Interviewer: What surface does this minibinder cover?

Designer: A largely helical patch on a Cse2-family CRISPR-associated protein from Bifidobacterium gallicum, where exposed hydrophobic side chains lie beside an acidic stretch. Every structure and binding change here is a model's assessment of a predicted interface, not a measurement.

Interviewer: The target sequence is: MLQRSDKARGVQTYVNRLVRNMQQEYVGNGGASADVRAVLANLRKCADPAHTDWLAAGAVIFDAWPEDMLGDPEHDSRLVKAITTALGLYAVHQQSKDYGVAQLRKEEGEYYPISFGKACQFIAEGSDEDKGVVRRLNAAENAPTFEGTAWYLRALIMLMRSTEHPIALDYGRLARDLYLMQFPDSRGAVFQRWSMDYHYRQSQRNAESSNK

The starting binder is: MSKREIFEIRLVFLRRMLDEVEELAREVGVKDPRIQRRIARAERVFEYLRRAVENGRFQSPEQEERLIIGFVYLYFLLKRLLRILRAIRRRQR

Folding the sequences together gives this model.
Amino acid sequence: MLQRSDKARGVQTYVNRLVRNMQQEYVGNGGASADVRAVLANLRKCADPAHTDWLAAGAVIFDAWPEDMLGDPEHDSRLVKAITTALGLYAVHQQSKDYGVAQLRKEEGEYYPISFGKACQFIAEGSDEDKGVVRRLNAAENAPTFEGTAWYLRALIMLMRSTEHPIALDYGRLARDLYLMQFPDSRGAVFQRWSMDYHYRQSQRNAESSNK
Amino acid sequence: MSKREIFEIRLVFLRRMLDEVEELAREVGVKDPRIQRRIARAERVFEYLRRAVENGRFQSPEQEERLIIGFVYLYFLLKRLLRILRAIRRRQR
Repeated sequence: MLQRSDKARGVQTYVNRLVRNMQQEYVGNGGASADVRAVLANLRKCADPAHTDWLAAGAVIFDAWPEDMLGDPEHDSRLVKAITTALGLYAVHQQSKDYGVAQLRKEEGEYYPISFGKACQFIAEGSDEDKGVVRRLNAAENAPTFEGTAWYLRALIMLMRSTEHPIALDYGRLARDLYLMQFPDSRGAVFQRWSMDYHYRQSQRNAESSNK
Repeated sequence: MSKREIFEIRLVFLRRMLDEVEELAREVGVKDPRIQRRIARAERVFEYLRRAVENGRFQSPEQEERLIIGFVYLYFLLKRLLRILRAIRRRQR
């Protein structure tokens, strides 16, 4: 029997695999193929989970669904909703960018995942104004449904797209967070972590490190 | 057309796909246990969906969503199996 924590790790692993493959094809040398453009176009329809096209989503996520990590998808719709929403948000974010918007783990020694909250900090980086980011993060947390939360996350992705500097985030981690937030006892921890990441901790650690 | 009738039509379609998978597996003499397990999984998912439709398990949005996810998952599972089995048959010929 798969536990919630095992499924959360599986969601992260599977989304990282899918995003790595799609991003490499989309921003690789020679430009995006027609196949990957079509896949991303289908996935953009999944960025609003209230109106998910399940056949289009299934074409992407069910061909190689990892039953040994995730079990059967019809028995836990939270897995499917987390994966499709994360991939939909990725597809919206990546559109028309010639750089990768997904942070991909490298073989370096340390890896610091850019959470959704940290990516939101980058929207306002170098500015006195938060550009309505905190308001949208609070609205996402206070939304009464998963679909309402996702709507605000999409709005924040659009703000990330509008900045003059590239913003990337760990989409596998986002998918894991989207899965965990669907459980009432885990939701608060997800948003608390995003708030902590938004309000500083990484920047102050970096500043303290360079002062040593 | 009612929701039950739509789901029943989808079951007929998926039944036919599953029948073709089972026939191809016998024809090519599949011995790979990974392929055998996937076929058994498709059979279990089909039976789950058939019973869910028979018992009217689509009265709430949550039930309906889960059922739709199951139909879509089974469709792609069967499509992949047909692709694999047809490739095996081509190599034997």

How do they meet?

Designer: The binder's third helix lies across target W54, L55 and F62, while its second helix faces target E67, D72, E74 and H75. Each variant edits the best binder so far, the incumbent, and is compared with it.

Interviewer: Take R38K, Y73F and R93Q. In helix two, R38 forms a salt bridge with target E67. In helix three, Y73 hydrogen-bonds to that glutamate and rests against target F62, W65 and P73. The terminal R93 has no lasting partner.

Designer: This variant is less likely to bind, by the model. K38 loses the bridge, though binder R41 gains one, and F73 keeps only target F62 and P73. The missing hydroxyl may matter, but the edits aren't separated.

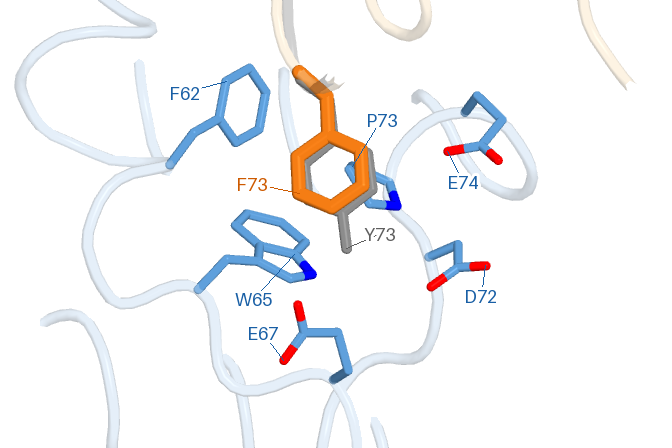
Y73F beside target F62, E67 and P73, with the old side chain gray, the new one orange and target residues blue. The close-ups each come from a single predicted structure, whose polar contacts are dashed; only those that persist from model to model count as bonds in the text.

Interviewer: What about Y73F with R66K and I68E, all in helix three? R66 grazes target E74, and I68 leans on target W54.

Designer: Predicted binding diminishes sharply. K66 brushes target S77, F73 again loses target W65 and E67, and E68 stays against target W54. A charge on that aromatic surface probably adds to the cost.

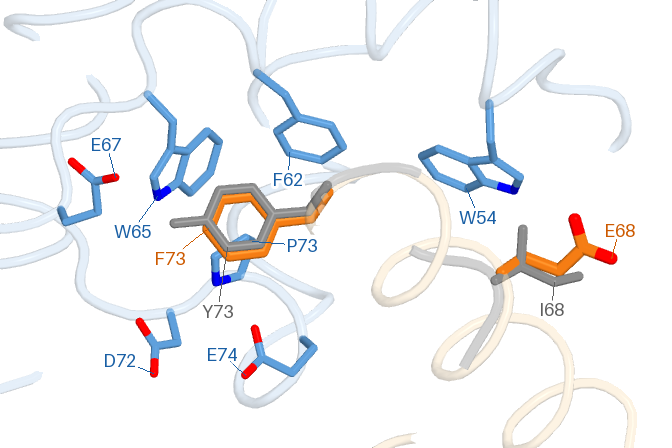
Y73F and I68E near target W54, F62 and E67.

Interviewer: On the same helix, I69 touches target W54, P73, S77 and V80, V72 meets target W54 and F62, and F76 covers target L55, G58, A59 and F62. How do I69L, V72F and F76Y fare?

Designer: The model makes binding far less likely. Each edited position loses a partner, binder E65 and I68 leave target W54, and binder Y75 leaves target L55. Perhaps the bulky F72 props the helix away.

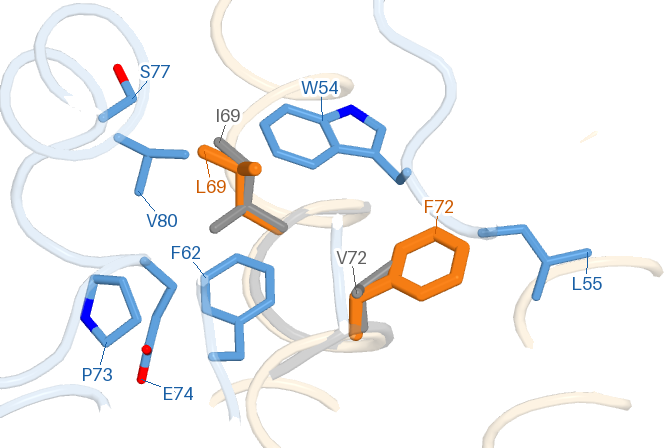
I69L and V72F among target W54, F62 and V80.

Interviewer: And R38K alone, at the bridge to target E67?

Designer: Predicted binding is essentially unchanged, so the incumbent stays. Lysine keeps the bridge here, which makes Y73F the likelier cause of the first variant's loss.

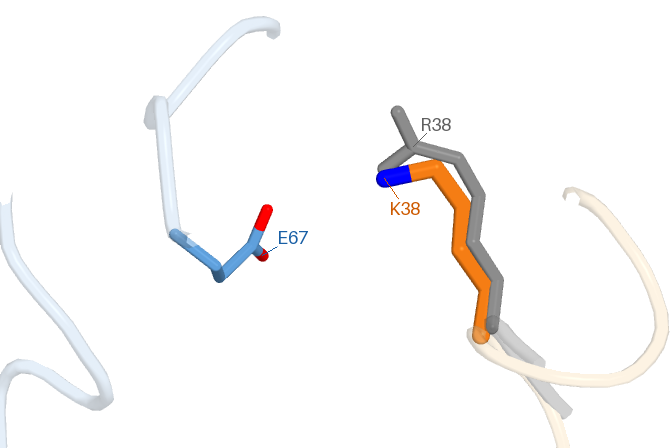
R38K beside target E67.

Interviewer: Consider I69M, Y73R and R83G. I69 and Y73 both touch target P73, and R83, farther along helix three, pairs with target D63.

Designer: They are predicted to diminish binding greatly. The model cannot place this binder reliably, so contacts offer no explanation. Losing an aromatic ring and introducing a helix-weakening glycine could both hurt.

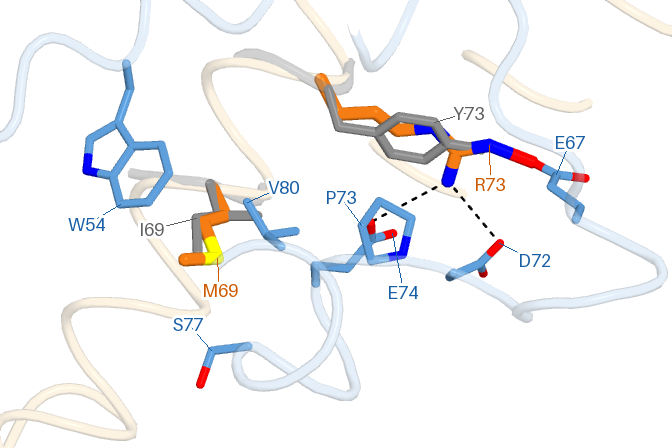
Y73R and I69M with target W54, E67 and P73.

Interviewer: What does I69K do alone, where isoleucine sits between target W54 and V80?

Designer: Binding becomes much less likely, by the model. Lysine reaches both but loses target P73 and S77, and binder E65 loses its salt bridge to target K81. This hydrophobic site seems poorly suited to a charge.

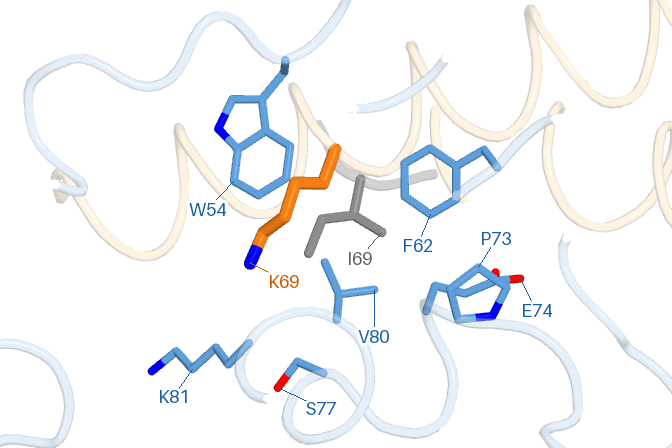
I69K near target W54, V80 and K81.

Interviewer: Suppose I69L and F76Y, on the hydrophobic patch, come with R44M. In helix two, R44 only skims target D72.

Designer: That is predicted to diminish binding. M44 has no stable contact and L69 loses target P73, although Y76 adds a hydrogen bond to the backbone of target L55. Leucine's different branching may fit less well, but that edit isn't isolated.

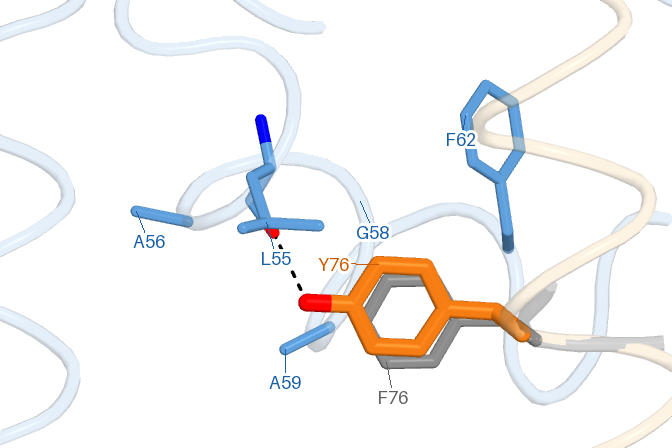
F76Y beside target L55, G58, A59 and F62.

Interviewer: How about Y48W, R66W and F76Q? Y48, in helix two, lies against target E74 and H75, R66 grazes target E74, and F76 covers the patch around target G58.

Designer: The variant is far less likely to bind, by the model. W66 gains packing around target P73 and S77, but W48 loses target H75 and Q76 loses target L55. Glutamine may be a poor substitute for a ring over that nonpolar surface.

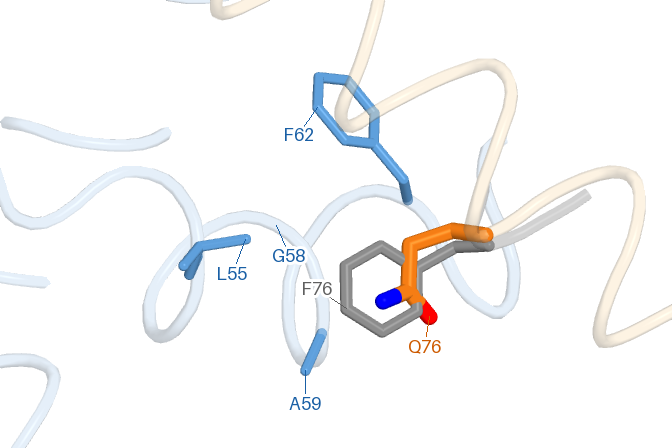
F76Q against target L55, G58, A59 and F62.

Interviewer: Now E65Y and I69H with F76Y. In helix three, E65 bridges to target K81 near the like-charged target E147, and shares target W54 with I69.

Designer: Computed binding drops steeply. Y65 touches target K81 without the bridge, H69 loses target P73, and Y76 bonds to the backbone of target L55 but leaves target F62. A lost charge pair and a polar ring at 69 are plausible causes.

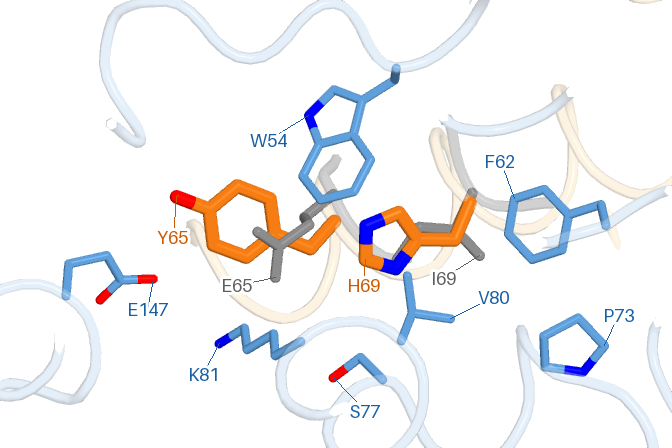
I69H and E65Y near target W54, V80, K81 and E147.

Interviewer: What about R66Q alone, replacing that glancing contact with target E74?

Designer: It is predicted to boost binding, and this variant becomes the incumbent. Q66 hydrogen-bonds to the backbone of target E74 and H75 and nestles against target H75 and S77, though binder I69 loses target P73. The shorter amide apparently suits this polar edge better than arginine does.

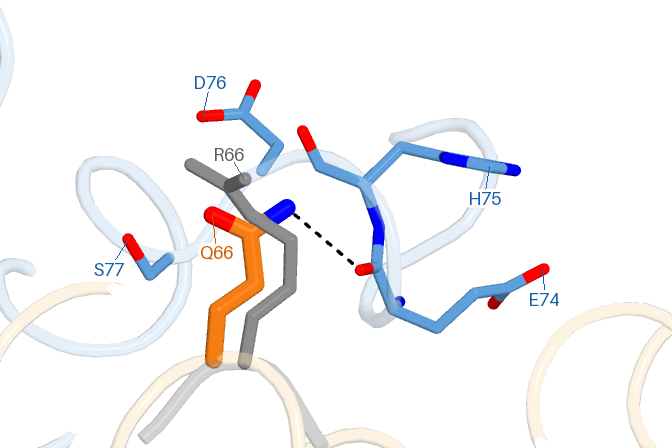
R66Q beside target E74, H75 and S77.

Interviewer: From there, take E65G, Q66H and Y73W. These alter the bridge to target K81, the new backbone bonds and the hydrogen bond to target E67.

Designer: The model finds binding much less likely. G65 makes no lasting contact, H66 holds only target E74, and W73 bonds to that same residue while leaving target W65 and E67. Several anchors probably weaken together.

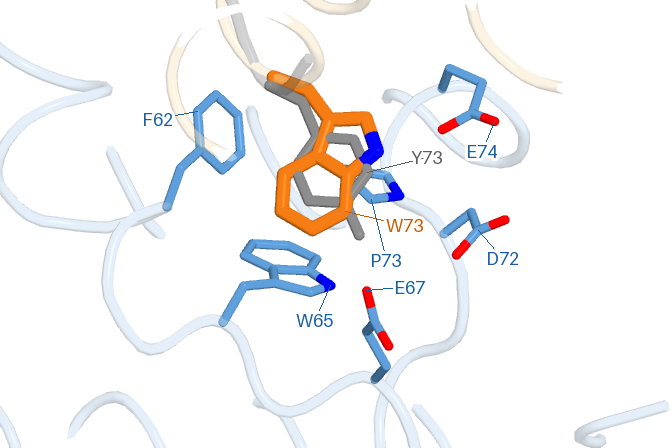
Y73W among target F62, E67, P73 and E74.

Interviewer: What happens with R38Q, F76Y and L77K? In this incumbent, neither R38 nor helix three's L77 has a consistent partner, while F76 still covers target L55, G58, A59 and F62.

Designer: The variant is more likely to bind, by the model, so all three edits carry forward with Q66. Q38 hydrogen-bonds to target E67, and K77 forms a salt bridge with it. Y76 keeps the ring's packing and bonds to the backbone of target L55, while binder R80 gains a bridge to target D63. Adding polar partners around an intact core probably helps, but no single edit can take the credit.

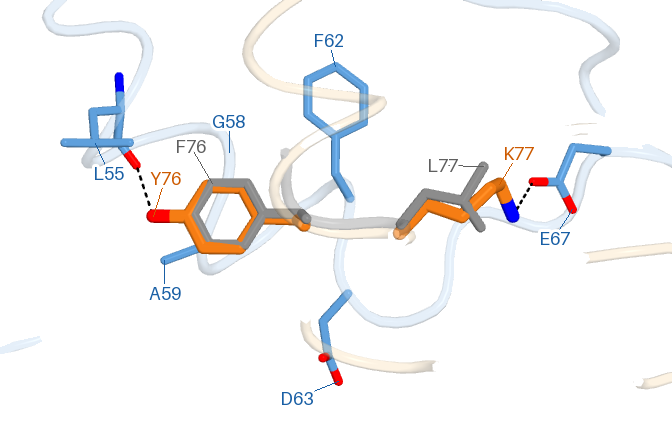
F76Y and L77K with target L55, F62, D63 and E67.

Interviewer: Then R41F, Y73D and R80H? R41 in helix two pairs with target D72, R80 in helix three pairs with target D63, and Y73 bonds to target E67.

Designer: Predicted binding falls greatly, and no dependable arrangement of the complex emerges. By inference, removing two positive charges and adding a negative one is a poor match for this acidic surface.

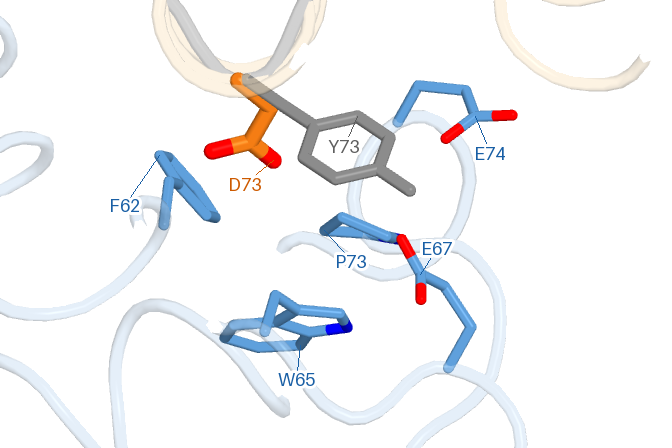
Y73D, laid onto the earlier design's pose, near target F62, W65 and E67.

Interviewer: V45, in helix two, rests on target E74. What does V45L do?

Designer: It makes binding less likely, by the model. Leucine still touches target E74, but binder Q66 loses its bond to that residue's backbone. The extra bulk may nudge the neighboring contacts out of line.

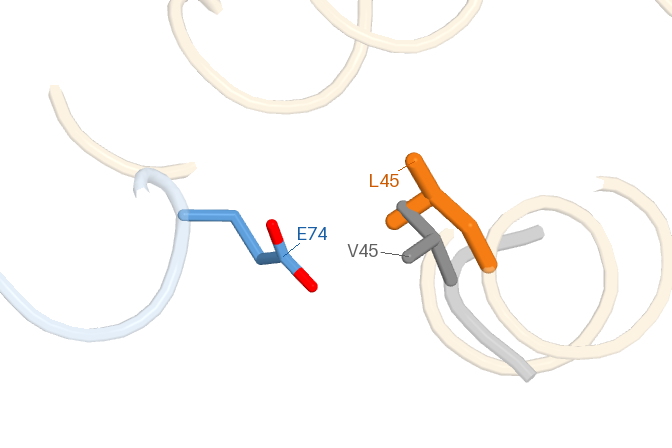
V45L beside target E74.

Interviewer: And V72E, where valine now touches target W54, L55 and F62?

Designer: That edit is predicted to diminish binding severely. The binder's placement becomes uncertain, so no new contacts can be trusted. Burying a carboxylate among hydrophobic side chains is the likely problem.

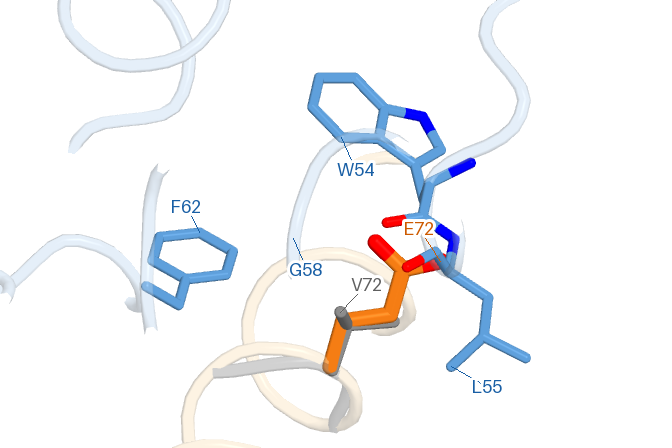
V72E, laid onto the earlier design's pose, among target W54, L55 and F62.

Interviewer: E65 touches target W54 and lies near both the positive target K81 and the negative target E147. How does E65N fare?

Designer: Modelled binding diminishes. Asparagine hydrogen-bonds to target W54 but gives up the packing and the salt bridge. Those seem to be worth more than relief from the nearby like charge.

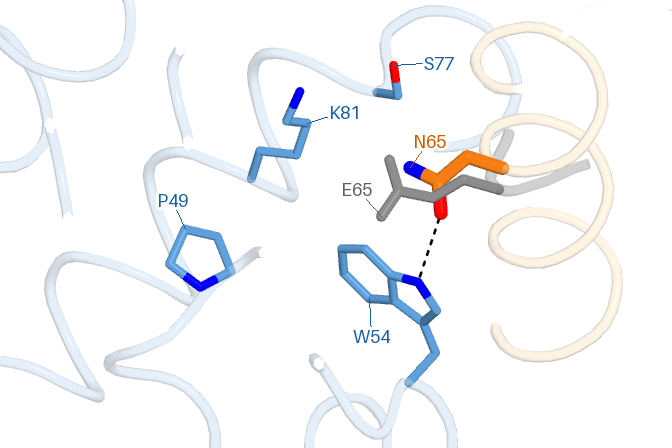
E65N near target W54 and K81.

Interviewer: What of Y73H, changing the ring that meets target F62, W65, E67 and P73?

Designer: It is far less likely to bind, by the model. Histidine keeps target F62 and P73 and bonds to target E74, but loses target W65 and E67. Binder Q66 also slips off target H75. Tyrosine's combination of reach and hydroxyl appears to matter.

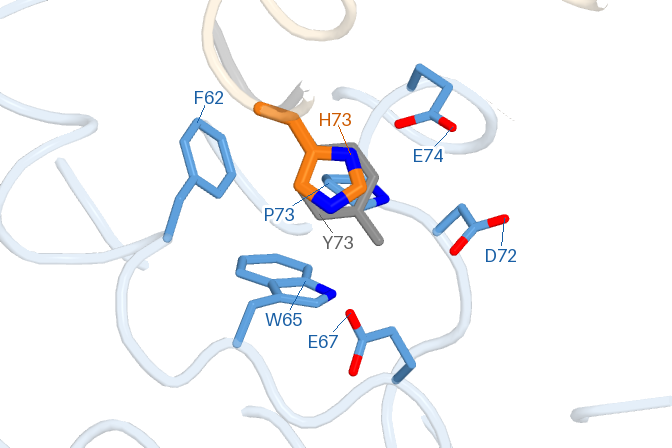
Y73H among target F62, W65, E67 and E74.

Interviewer: And Y75F, in helix three, where tyrosine leans on target L55?

Designer: Predicted binding stays about level, and the incumbent is retained. Phenylalanine makes the same contact, which suggests this hydroxyl contributes little.

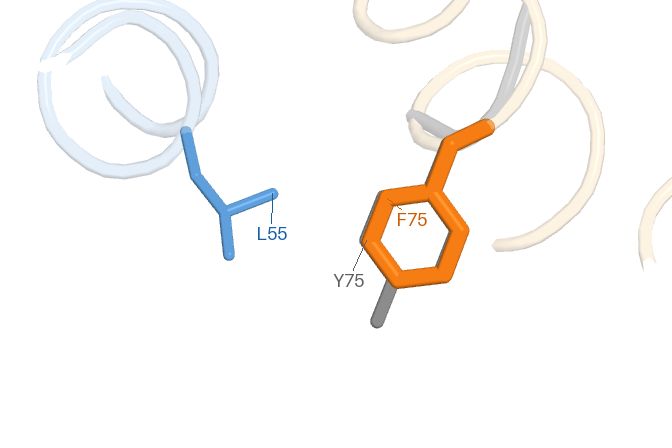
Y75F beside target L55.

Interviewer: Which design comes out best overall?

Designer: The one carrying R38Q, R66Q, F76Y and L77K, which the model finds far more likely to bind than the start, with a confidently predicted interface. Its sequence is: MSKREIFEIRLVFLRRMLDEVEELAREVGVKDPRIQRQIARAERVFEYLRRAVENGRFQSPEQEEQLIIGFVYLYYKLKRLLRILRAIRRRQR

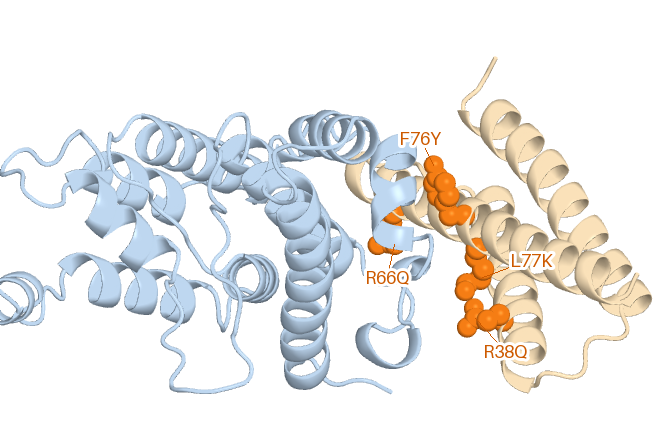
The whole final complex, with the target pale blue, the binder pale orange and side chains that differ from the start as orange spheres.

Interviewer: So what does this target want from a binder?

Designer: The predictions favor an aliphatic core, with binder I68, I69 and V72 gathered around target W54. Beside it they favor rings: tyrosine at 73 to reach target E67, tyrosine or phenylalanine at 75 against target L55, and an aromatic at 76 over target G58 and A59, where tyrosine can add a backbone bond.

Around the rim, they favor glutamine at 66 for the backbone near target E74, glutamate at 65 for target K81, and a compact valine at 45. Binder R41, K77, R80 and R83 complement target D72, E67 and D63, with binder Q38 adding a hydrogen bond.

They disfavor lysine at 69 and glutamate at 72, which argues for keeping charge out of the core. Replacing binder Y73 or giving up the bridge from binder E65 also looks costly, as may a bulky ring at 72, though that appears only alongside other edits.